Researcher: The target is the BRCT domain of DNA ligase from Petrotoga mobilis, and the binder is a nanobody. Residues are counted straight along each chain, not by an antibody scheme.
Target sequence: KLEGPLKGLVICQTGALSKMTRQEFAEYVESKGGTFSENVTKKTNILVVGENPGSKLDKAQSYGITIMSEEEFFDKYGES
Starting nanobody sequence, the first reference: QVQLQESGGGLVQPGGSLRLSCAASGSSSSANIMGWYRQVPGKERELVATIIGKHITYFADSARGRFTISRGNAKNTVYLQMNNLKPEDTAVYYCWSQASGYPGLGTWGQGTQVTVSS

This is the structural model for those sequences.
Amino acid sequence: KLEGPLKGLVICQTGALSKMTRQEFAEYVESKGGTFSENVTKKTNILVVGENPGSKLDKAQSYGITIMSEEEFFDKYGES
Amino acid sequence: QVQLQESGGGLVQPGGSLRLSCAASGSSSSANIMGWYRQVPGKERELVATIIGKHITYFADSARGRFTISRGNAKNTVYLQMNNLKPEDTAVYYCWSQASGYPGLGTWGQGTQVTVSS
Repeated sequence: KLEGPLKGLVICQTGALSKMTRQEFAEYVESKGGTFSENVTKKTNILVVGENPGSKLDKAQSYGITIMSEEEFFDKYGES
Repeated sequence: QVQLQESGGGLVQPGGSLRLSCAASGSSSSANIMGWYRQVPGKERELVATIIGKHITYFADSARGRFTISRGNAKNTVYLQMNNLKPEDTAVYYCWSQASGYPGLGTWGQGTQVTVSS
């Protein structure tokens, strides 16, 4: 894994991001040292939410996973 | 700490409408994500609707098309407008919020009863 501000974090996405496609976001996460996950599991650390999100929101809440809007995520982890 | 207070529940006839309100107090910056769950006795809480920021919304299938969720402008208040209510919508409705930047399950309100009965 690469070094970066997301090292050790498992990141999942629901909904469409305005900044990039899902594939681009997965690559962004990996490039910053994180692991992109297609599904929410108990190992997931952050669920990033874009437009028209799906049922992953409910699952993330039930597992106590941090939920961030796209804006909050990029504000905290690097894109301005 | 954020505290949540629901209001607007009550008894209504089938086909009727109710508007639930949830007011967040404490740190107002922590209420970016808010939503509504409901619970029928003996069952797990189920998601009804969520609002993130100003405009990103999600609805469970049981609510889609009949319920809307909105947020007050400068206030940490969320409204659930419930239309065309059915007996199966009878439940305790809980407001829920996750503070921005705090990991964990978020904060729950005490609940407000909605009863749909003829």
Every structure here is a computed model, and every verdict on binding is read from those models, not measured. What verdict do you give Ser28→Ile, in CDR1?

Modeller: Neutral; predicted binding is flat, and the reference stays as it is. The binder's Ser28 has no steady contact with the target, and neither does Ile28. The binder's neighbouring Asn32 loses its hydrogen bond to the target's Glu72, apparently at little cost. A greasier side chain that meets nothing has little to offer, which probably explains the result.

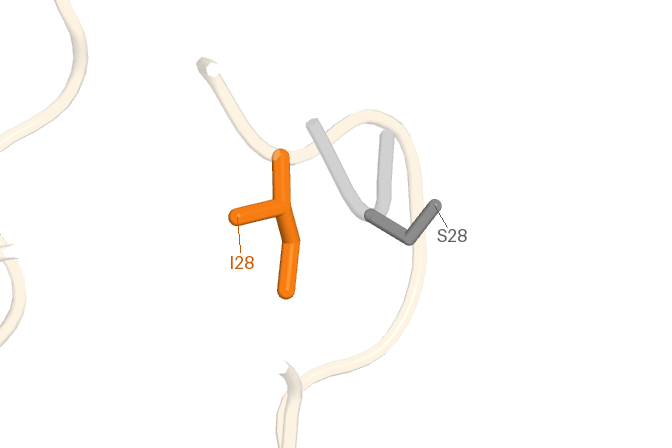
Close-up of Ser28→Ile, old side chain gray and new one orange, with the old binder laid onto the new pose; no target residue (blue elsewhere) is near enough to be drawn. Throughout, dashed lines are the polar contacts of just the one model drawn; some don't hold up in repeat predictions, and the text doesn't count them.

Researcher: After Ile33→Arg/Leu105→Thr, one substitution in CDR1 and one in CDR3, does predicted binding go down?

Modeller: Yes, it goes down, and the reference is kept. There, the binder's Ile33 packs against the target's Ile67, while Leu105 packs on Gly64 and hydrogen-bonds to Gln61 through its backbone. For the variant, the model finds no placement it can trust. Putting a charged arginine against a greasy isoleucine is a likely problem, but the two substitutions come together, so the blame can't be assigned.

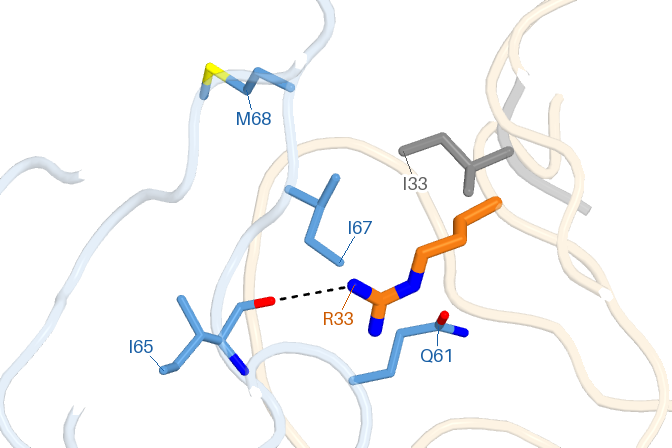
Close-up of Ile33→Arg with the target's Gln61, Ile65, Ile67 and Met68.

Researcher: What is the net effect on binding when the reference is altered to Gln98→Thr, in CDR3?

Modeller: A net loss in predicted binding, so the reference stands. The binder's Gln98 packs on the target's Thr66 and Ile67, and its side chain hydrogen-bonds to the backbone of Ile67. With Thr98 the pose becomes unreliable. This is a single substitution, so the loss belongs to it; threonine is shorter and probably can't make the same set of contacts.

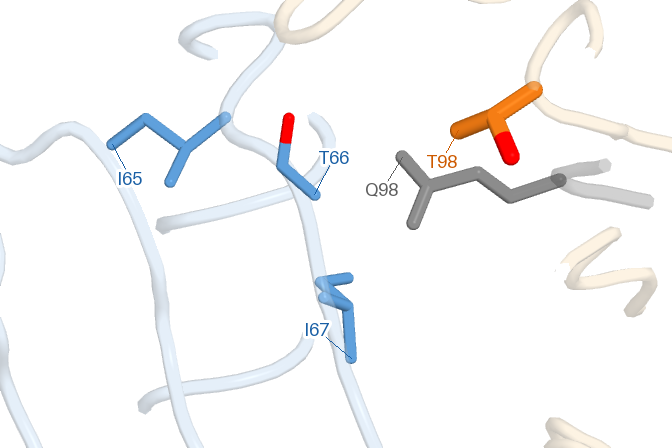
Close-up of Gln98→Thr with the target's Ile65, Thr66 and Ile67.

Researcher: True or false: the Asn32→Phe/Ile56→Phe variant, changed in CDR1 and CDR2, binds less tightly than the reference.

Modeller: True, as predicted; it binds less tightly and is dropped. In the reference, the binder's Asn32 hydrogen-bonds to the target's Glu72, and Ile56 packs on Gly50, Glu51 and Pro53. Neither phenylalanine has a dependable position in the model. Phenylalanine can't replace asparagine's polar contact, and it is bulkier than isoleucine, so either change could be responsible.

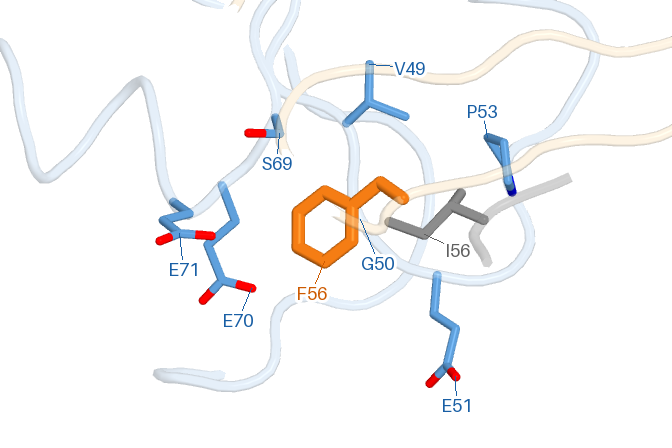
Close-up of Ile56→Phe with the target's Val49, Gly50, Glu51, Pro53, Ser69, Glu70 and Glu71.

Researcher: What verdict do you give Ile52→Tyr, in CDR2?

Modeller: Neutral; predicted binding is level, and the reference doesn't change. The binder's Ile52 packs on the target's Val49, Leu57 and Ser69. Tyr52 keeps Val49 and Leu57 and exchanges Ser69 for Ile67. Around it, the binder's Gly101 gains a backbone-to-backbone hydrogen bond with Ile67, while Gln98 loses its contacts with that residue and Tyr58 lets go of Ser55. Tyrosine is also able to pack on greasy neighbours, which may be why the gains and losses roughly cancel.

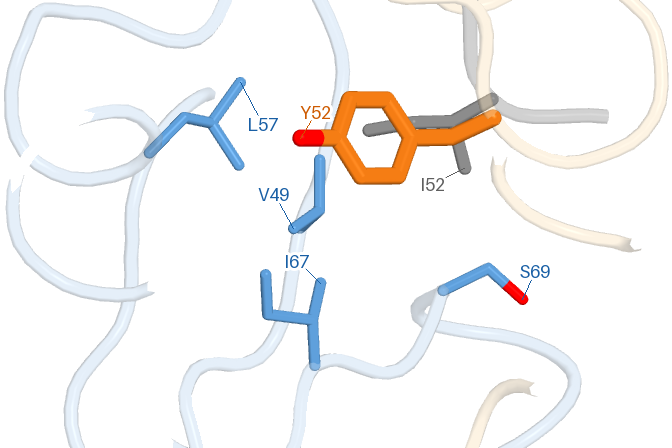
Close-up of Ile52→Tyr with the target's Val49, Leu57, Ile67 and Ser69.

Researcher: And after Tyr58→Asn/Gln98→Asn, in CDR2 and CDR3, does predicted binding go down?

Modeller: Yes, it goes down, and the reference remains. The binder's Tyr58 packs along the target's Pro53, Gly54, Ser55 and Leu57, while Gln98 holds Thr66 and Ile67. The variant gives no convincing pose. Asparagine has no aromatic ring to lay on the first patch and is shorter than glutamine at the second, so both changes are suspects and neither is isolated.

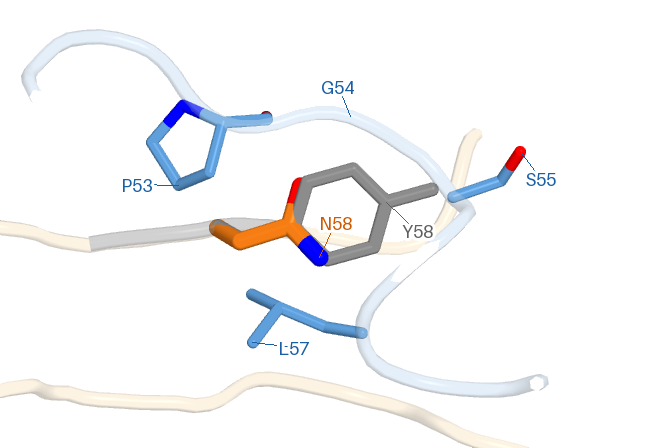
Close-up of Tyr58→Asn, the variant laid onto the earlier design's pose, with the target's Pro53, Gly54, Ser55 and Leu57.

Researcher: What is the net effect when the reference becomes Tyr58→Asn/Ser100→Tyr, again in CDR2 and CDR3?

Modeller: A net loss in predicted binding; the variant is set aside. The same Tyr58 packing is at stake, along with the hydrogen bond from the binder's Ser100 to the target's Glu72. The model can't place the altered binder with confidence. Losing the aromatic ring at 58 may matter again, but the much larger side chain at 100 could equally be at fault.

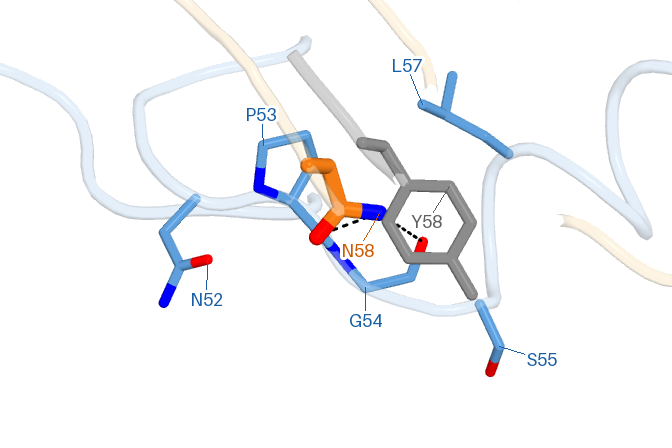
Close-up of Tyr58→Asn with the target's Asn52, Pro53, Gly54, Ser55 and Leu57.

Researcher: True or false: the His55→Asn variant, in CDR2, binds less tightly than the reference.

Modeller: False; predicted binding is roughly equal, and the reference carries on unchanged. The binder's His55 hydrogen-bonds to the target's Glu51, and Asn55 makes no lasting contact at all. Gln98 also stops packing on Ile67. Since the ranking hardly moves, the bond to Glu51 seems to contribute little.

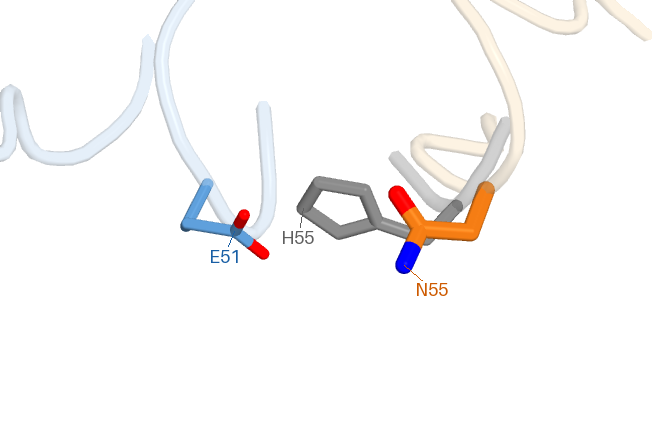
Close-up of His55→Asn with the target's Glu51.

Researcher: What verdict do you give Trp96→Asp/Leu105→Phe, both in CDR3?

Modeller: Unfavourable; predicted binding goes down, and the reference is retained. The binder's Trp96 packs on the target's Gln61, and Leu105 packs on Gly64 while its backbone bonds to Gln61. The variant has no reliable pose. Aspartate swaps a broad aromatic surface for a small negative charge, which may hurt, though the bulkier Phe105 can't be cleared.

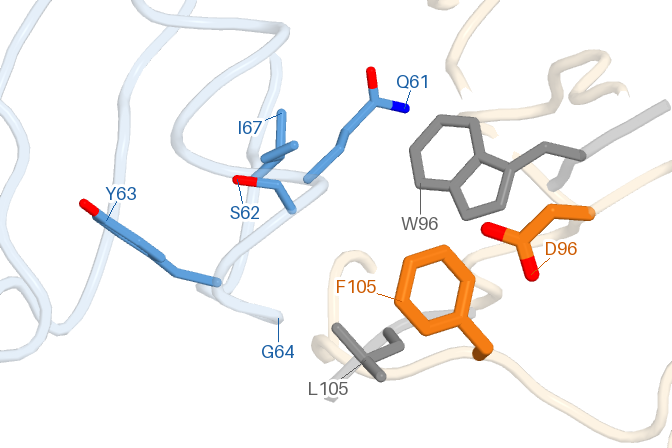
Close-up of Leu105→Phe and Trp96→Asp with the target's Gln61, Ser62, Tyr63, Gly64 and Ile67.

Researcher: With the same two positions changed differently, Trp96→Ser/Leu105→Gln, does predicted binding go down?

Modeller: No, it stays level, and the reference holds. Neither Ser96 nor Gln105 keeps a steady contact with the target. Elsewhere, the binder's Thr50 gains a hydrogen bond to Gln61 and Tyr58 reaches Asp58, while Tyr37 stops packing on Gln61 and Gln98 stops packing on Ile67. The new contacts may offset the lost ones. So losing the direct contacts at 96 and 105 isn't enough by itself to explain the drop with Asp96 and Phe105.

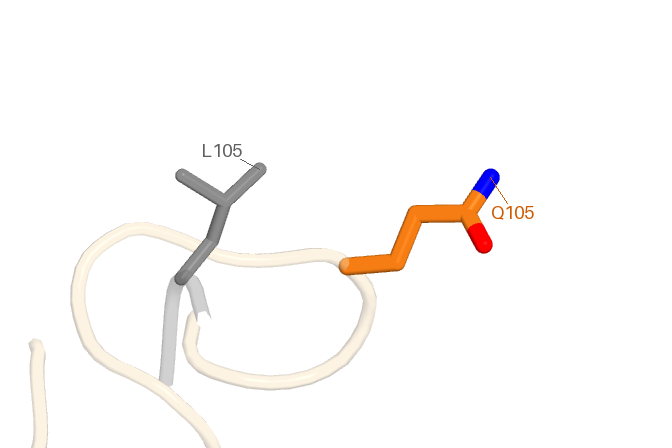
Close-up of Leu105→Gln, the old binder laid onto the new pose, with no target residue near enough to be drawn.

Researcher: What is the net effect of Ile33→Pro, in CDR1?

Modeller: A large net gain in predicted binding, and this variant becomes the new reference. Pro33 still packs on the target's Ile67, as Ile33 does, so the greasy contact survives. The binder's Thr50 now hydrogen-bonds to Gln61, the backbone of Gly101 to Glu72, and Tyr102 packs on Leu9; Asn32 loses its bond to Glu72. Proline is nonpolar and suits this spot, but the contacts don't fully account for so large a jump.

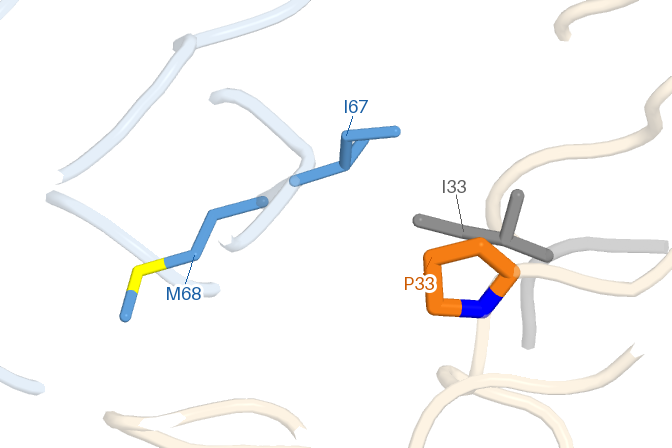
Close-up of Ile33→Pro with the target's Ile67 and Met68.

Researcher: On that Pro33 reference, true or false: the Gln98→Lys variant binds less tightly.

Modeller: True, and by a wide margin in the predictions; the Pro33 reference stays. Gln98 packs on the target's Thr66 and Ile67 and bonds to the backbone of Ile67, whereas Lys98 only grazes the stretch from Gly64 to Ile67. The binder's Tyr102 also loses Leu9 and its hydrogen bond to Asn45, and Gly101 loses Glu72. New hydrogen bonds from Tyr37 to Gln61, Ser100 to Glu72 and Gly104 to Gly64 don't make up for this. The weakened grip at 98 probably contributes.

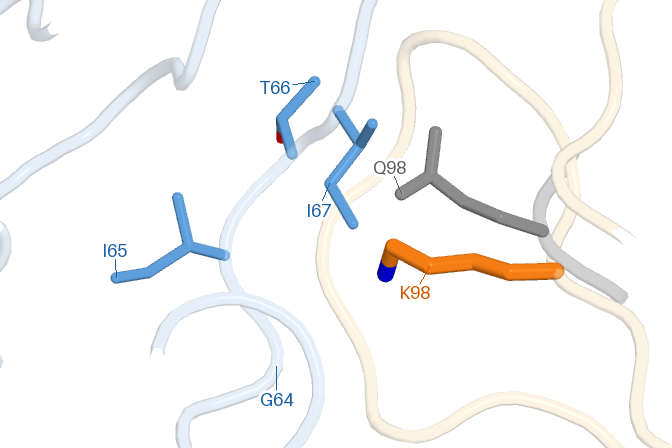
Close-up of Gln98→Lys with the target's Gly64, Ile65, Thr66 and Ile67.

Researcher: What verdict do you give Tyr58→Gln/Tyr102→His, in CDR2 and CDR3?

Modeller: Unfavourable; predicted binding goes down, and the reference is unchanged. The binder's Tyr58 covers the target's Pro53, Gly54, Ser55, Leu57 and Asp58, but Gln58 keeps only Leu57. Tyr102 packs on Leu9, Asn45, Ile46 and Thr66 and bonds to Asn45, while His102 just brushes Thr66. Asn32, Gln98 and Gly104 pick up hydrogen bonds, without rescuing the ranking. Both new side chains offer less aromatic surface, a plausible cause that can't be split between them.

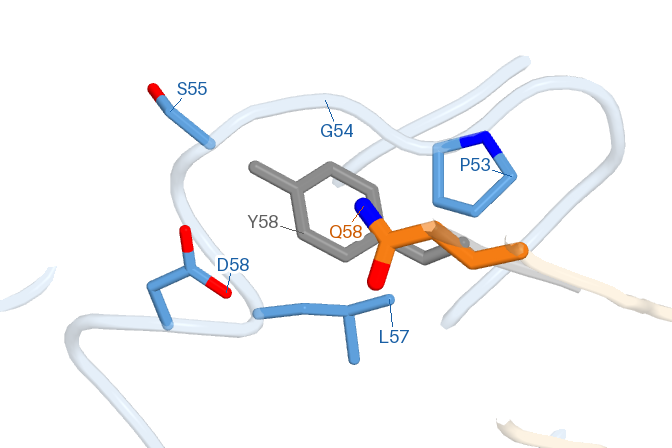
Close-up of Tyr58→Gln with the target's Pro53, Gly54, Ser55, Leu57 and Asp58.

Researcher: After Ala31→Asn/Ala99→Glu, in CDR1 and CDR3, does predicted binding go down?

Modeller: No, it goes up instead, and this variant becomes the reference. The contacts say little about why. The binder's Ala31 lightly touches the target's Glu72, and Ala99 touches nothing steadily; neither Asn31 nor Glu99 forms a steady contact. The one gain is a hydrogen bond from the binder's Tyr37 to Gln61. Which substitution helps remains open.

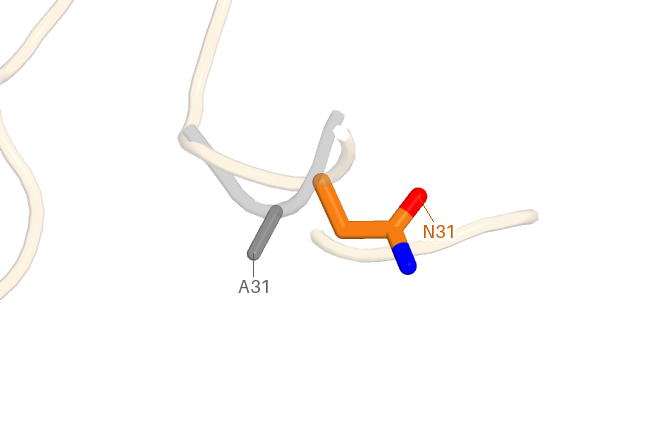
Close-up of Ala31→Asn, with no target residue near enough to be drawn.

Researcher: What is the net effect when that reference takes Ser28→Ile/Gln98→Lys, in CDR1 and CDR3?

Modeller: A net gain in predicted binding, so this variant is the new reference. Ile28 still meets nothing on the target. Lys98 now packs on Ile67, though it gives up Thr66 and the bond to Ile67's backbone. Elsewhere in the binder, Asn31 packs on Glu72, Ser100 hydrogen-bonds to Glu72, and Gly101 pairs backbone to backbone with Ile67; Leu47 loses Gln61, and Ile52 loses Ile67 and Ser69. Lys98 fares badly on the earlier reference, but here Asn31, Glu99 and Ile28 are present too. Its value seems to depend on that company, and which partner matters is unresolved.

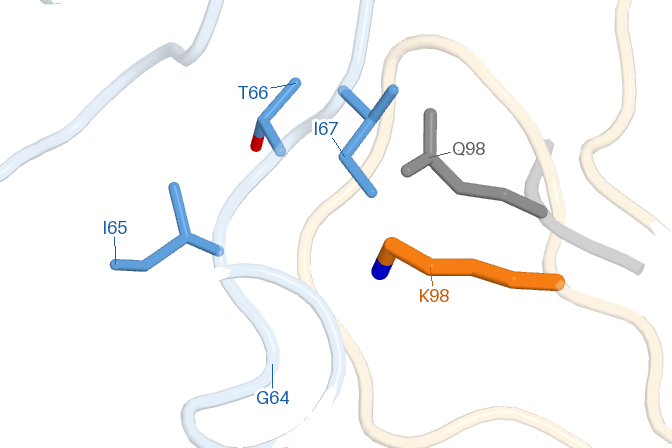
Close-up of Gln98→Lys with the target's Gly64, Ile65, Thr66 and Ile67.

Researcher: True or false: the Tyr58→His/Ser100→Asn variant, in CDR2 and CDR3, binds less tightly than this reference.

Modeller: True; it is predicted to bind far less tightly, and the reference stays. The binder's Tyr58 packs on the target's Pro53, Gly54, Ser55, Leu57 and Asp58, and Ser100 bonds to Glu72. No trustworthy pose emerges for the variant. Histidine is aromatic but smaller and more polar than tyrosine, so it may cover this patch poorly; Asn100 may also share the blame.

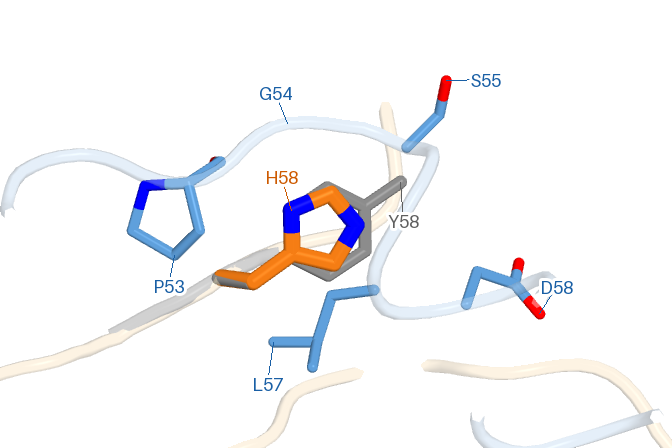
Close-up of Tyr58→His, the variant laid onto the earlier design's pose, with the target's Pro53, Gly54, Ser55, Leu57 and Asp58.

Researcher: Which design comes out on top overall?

Modeller: The one carrying Ser28→Ile, Ala31→Asn, Ile33→Pro, Gln98→Lys and Ala99→Glu. It ranks far better than the start, with a confidently predicted interface, though whether it really binds is unknown.
Final nanobody sequence: QVQLQESGGGLVQPGGSLRLSCAASGSISSNNPMGWYRQVPGKERELVATIIGKHITYFADSARGRFTISRGNAKNTVYLQMNNLKPEDTAVYYCWSKESGYPGLGTWGQGTQVTVSS

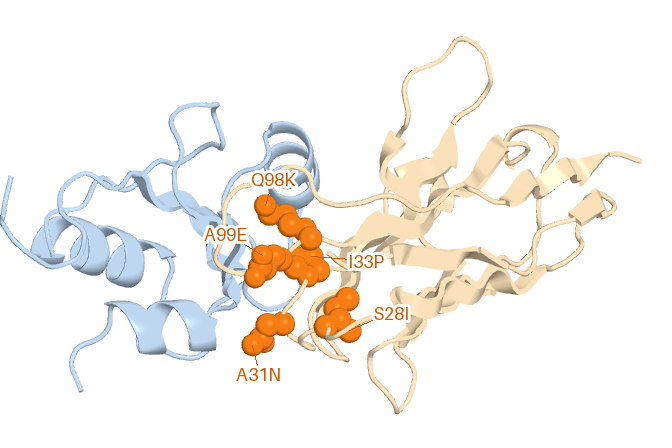
The whole final complex, target pale blue and binder pale orange, with the side chains that differ from the start shown as orange spheres.

Researcher: So what does this target want from a binder?

Modeller: The predictions favor a greasy CDR1 and CDR2 surface. At 33, a compact nonpolar residue against the target's Ile67 does best, and proline is clearly preferred to isoleucine; the one charged replacement, arginine, fails alongside a second change. At 52, isoleucine or tyrosine serves against Val49 and Leu57. At 56, isoleucine on Pro53 is the safe choice, since phenylalanine is tried only in a losing pair.

Tyr58 looks worth keeping, for its broad packing on the stretch from Pro53 to Asp58. Asparagine, glutamine and histidine all lose there, though always with a second substitution. Ser100, small and polar, bonds to Glu72; tyrosine and asparagine lose there, but only when Tyr58 changes too.

Position 98 needs reach towards Ile67. Threonine fails alone, and lysine pays only in the later background, so it should be judged in context. Positions 96 and 105 tolerate serine and glutamine together, but not aspartate with phenylalanine. His55 seems replaceable, and the predicted gain from changing 31 and 99 together isn't explained by the contacts. Above all, the predictions advise against giving up Tyr58's aromatic cover or putting a charge at 33.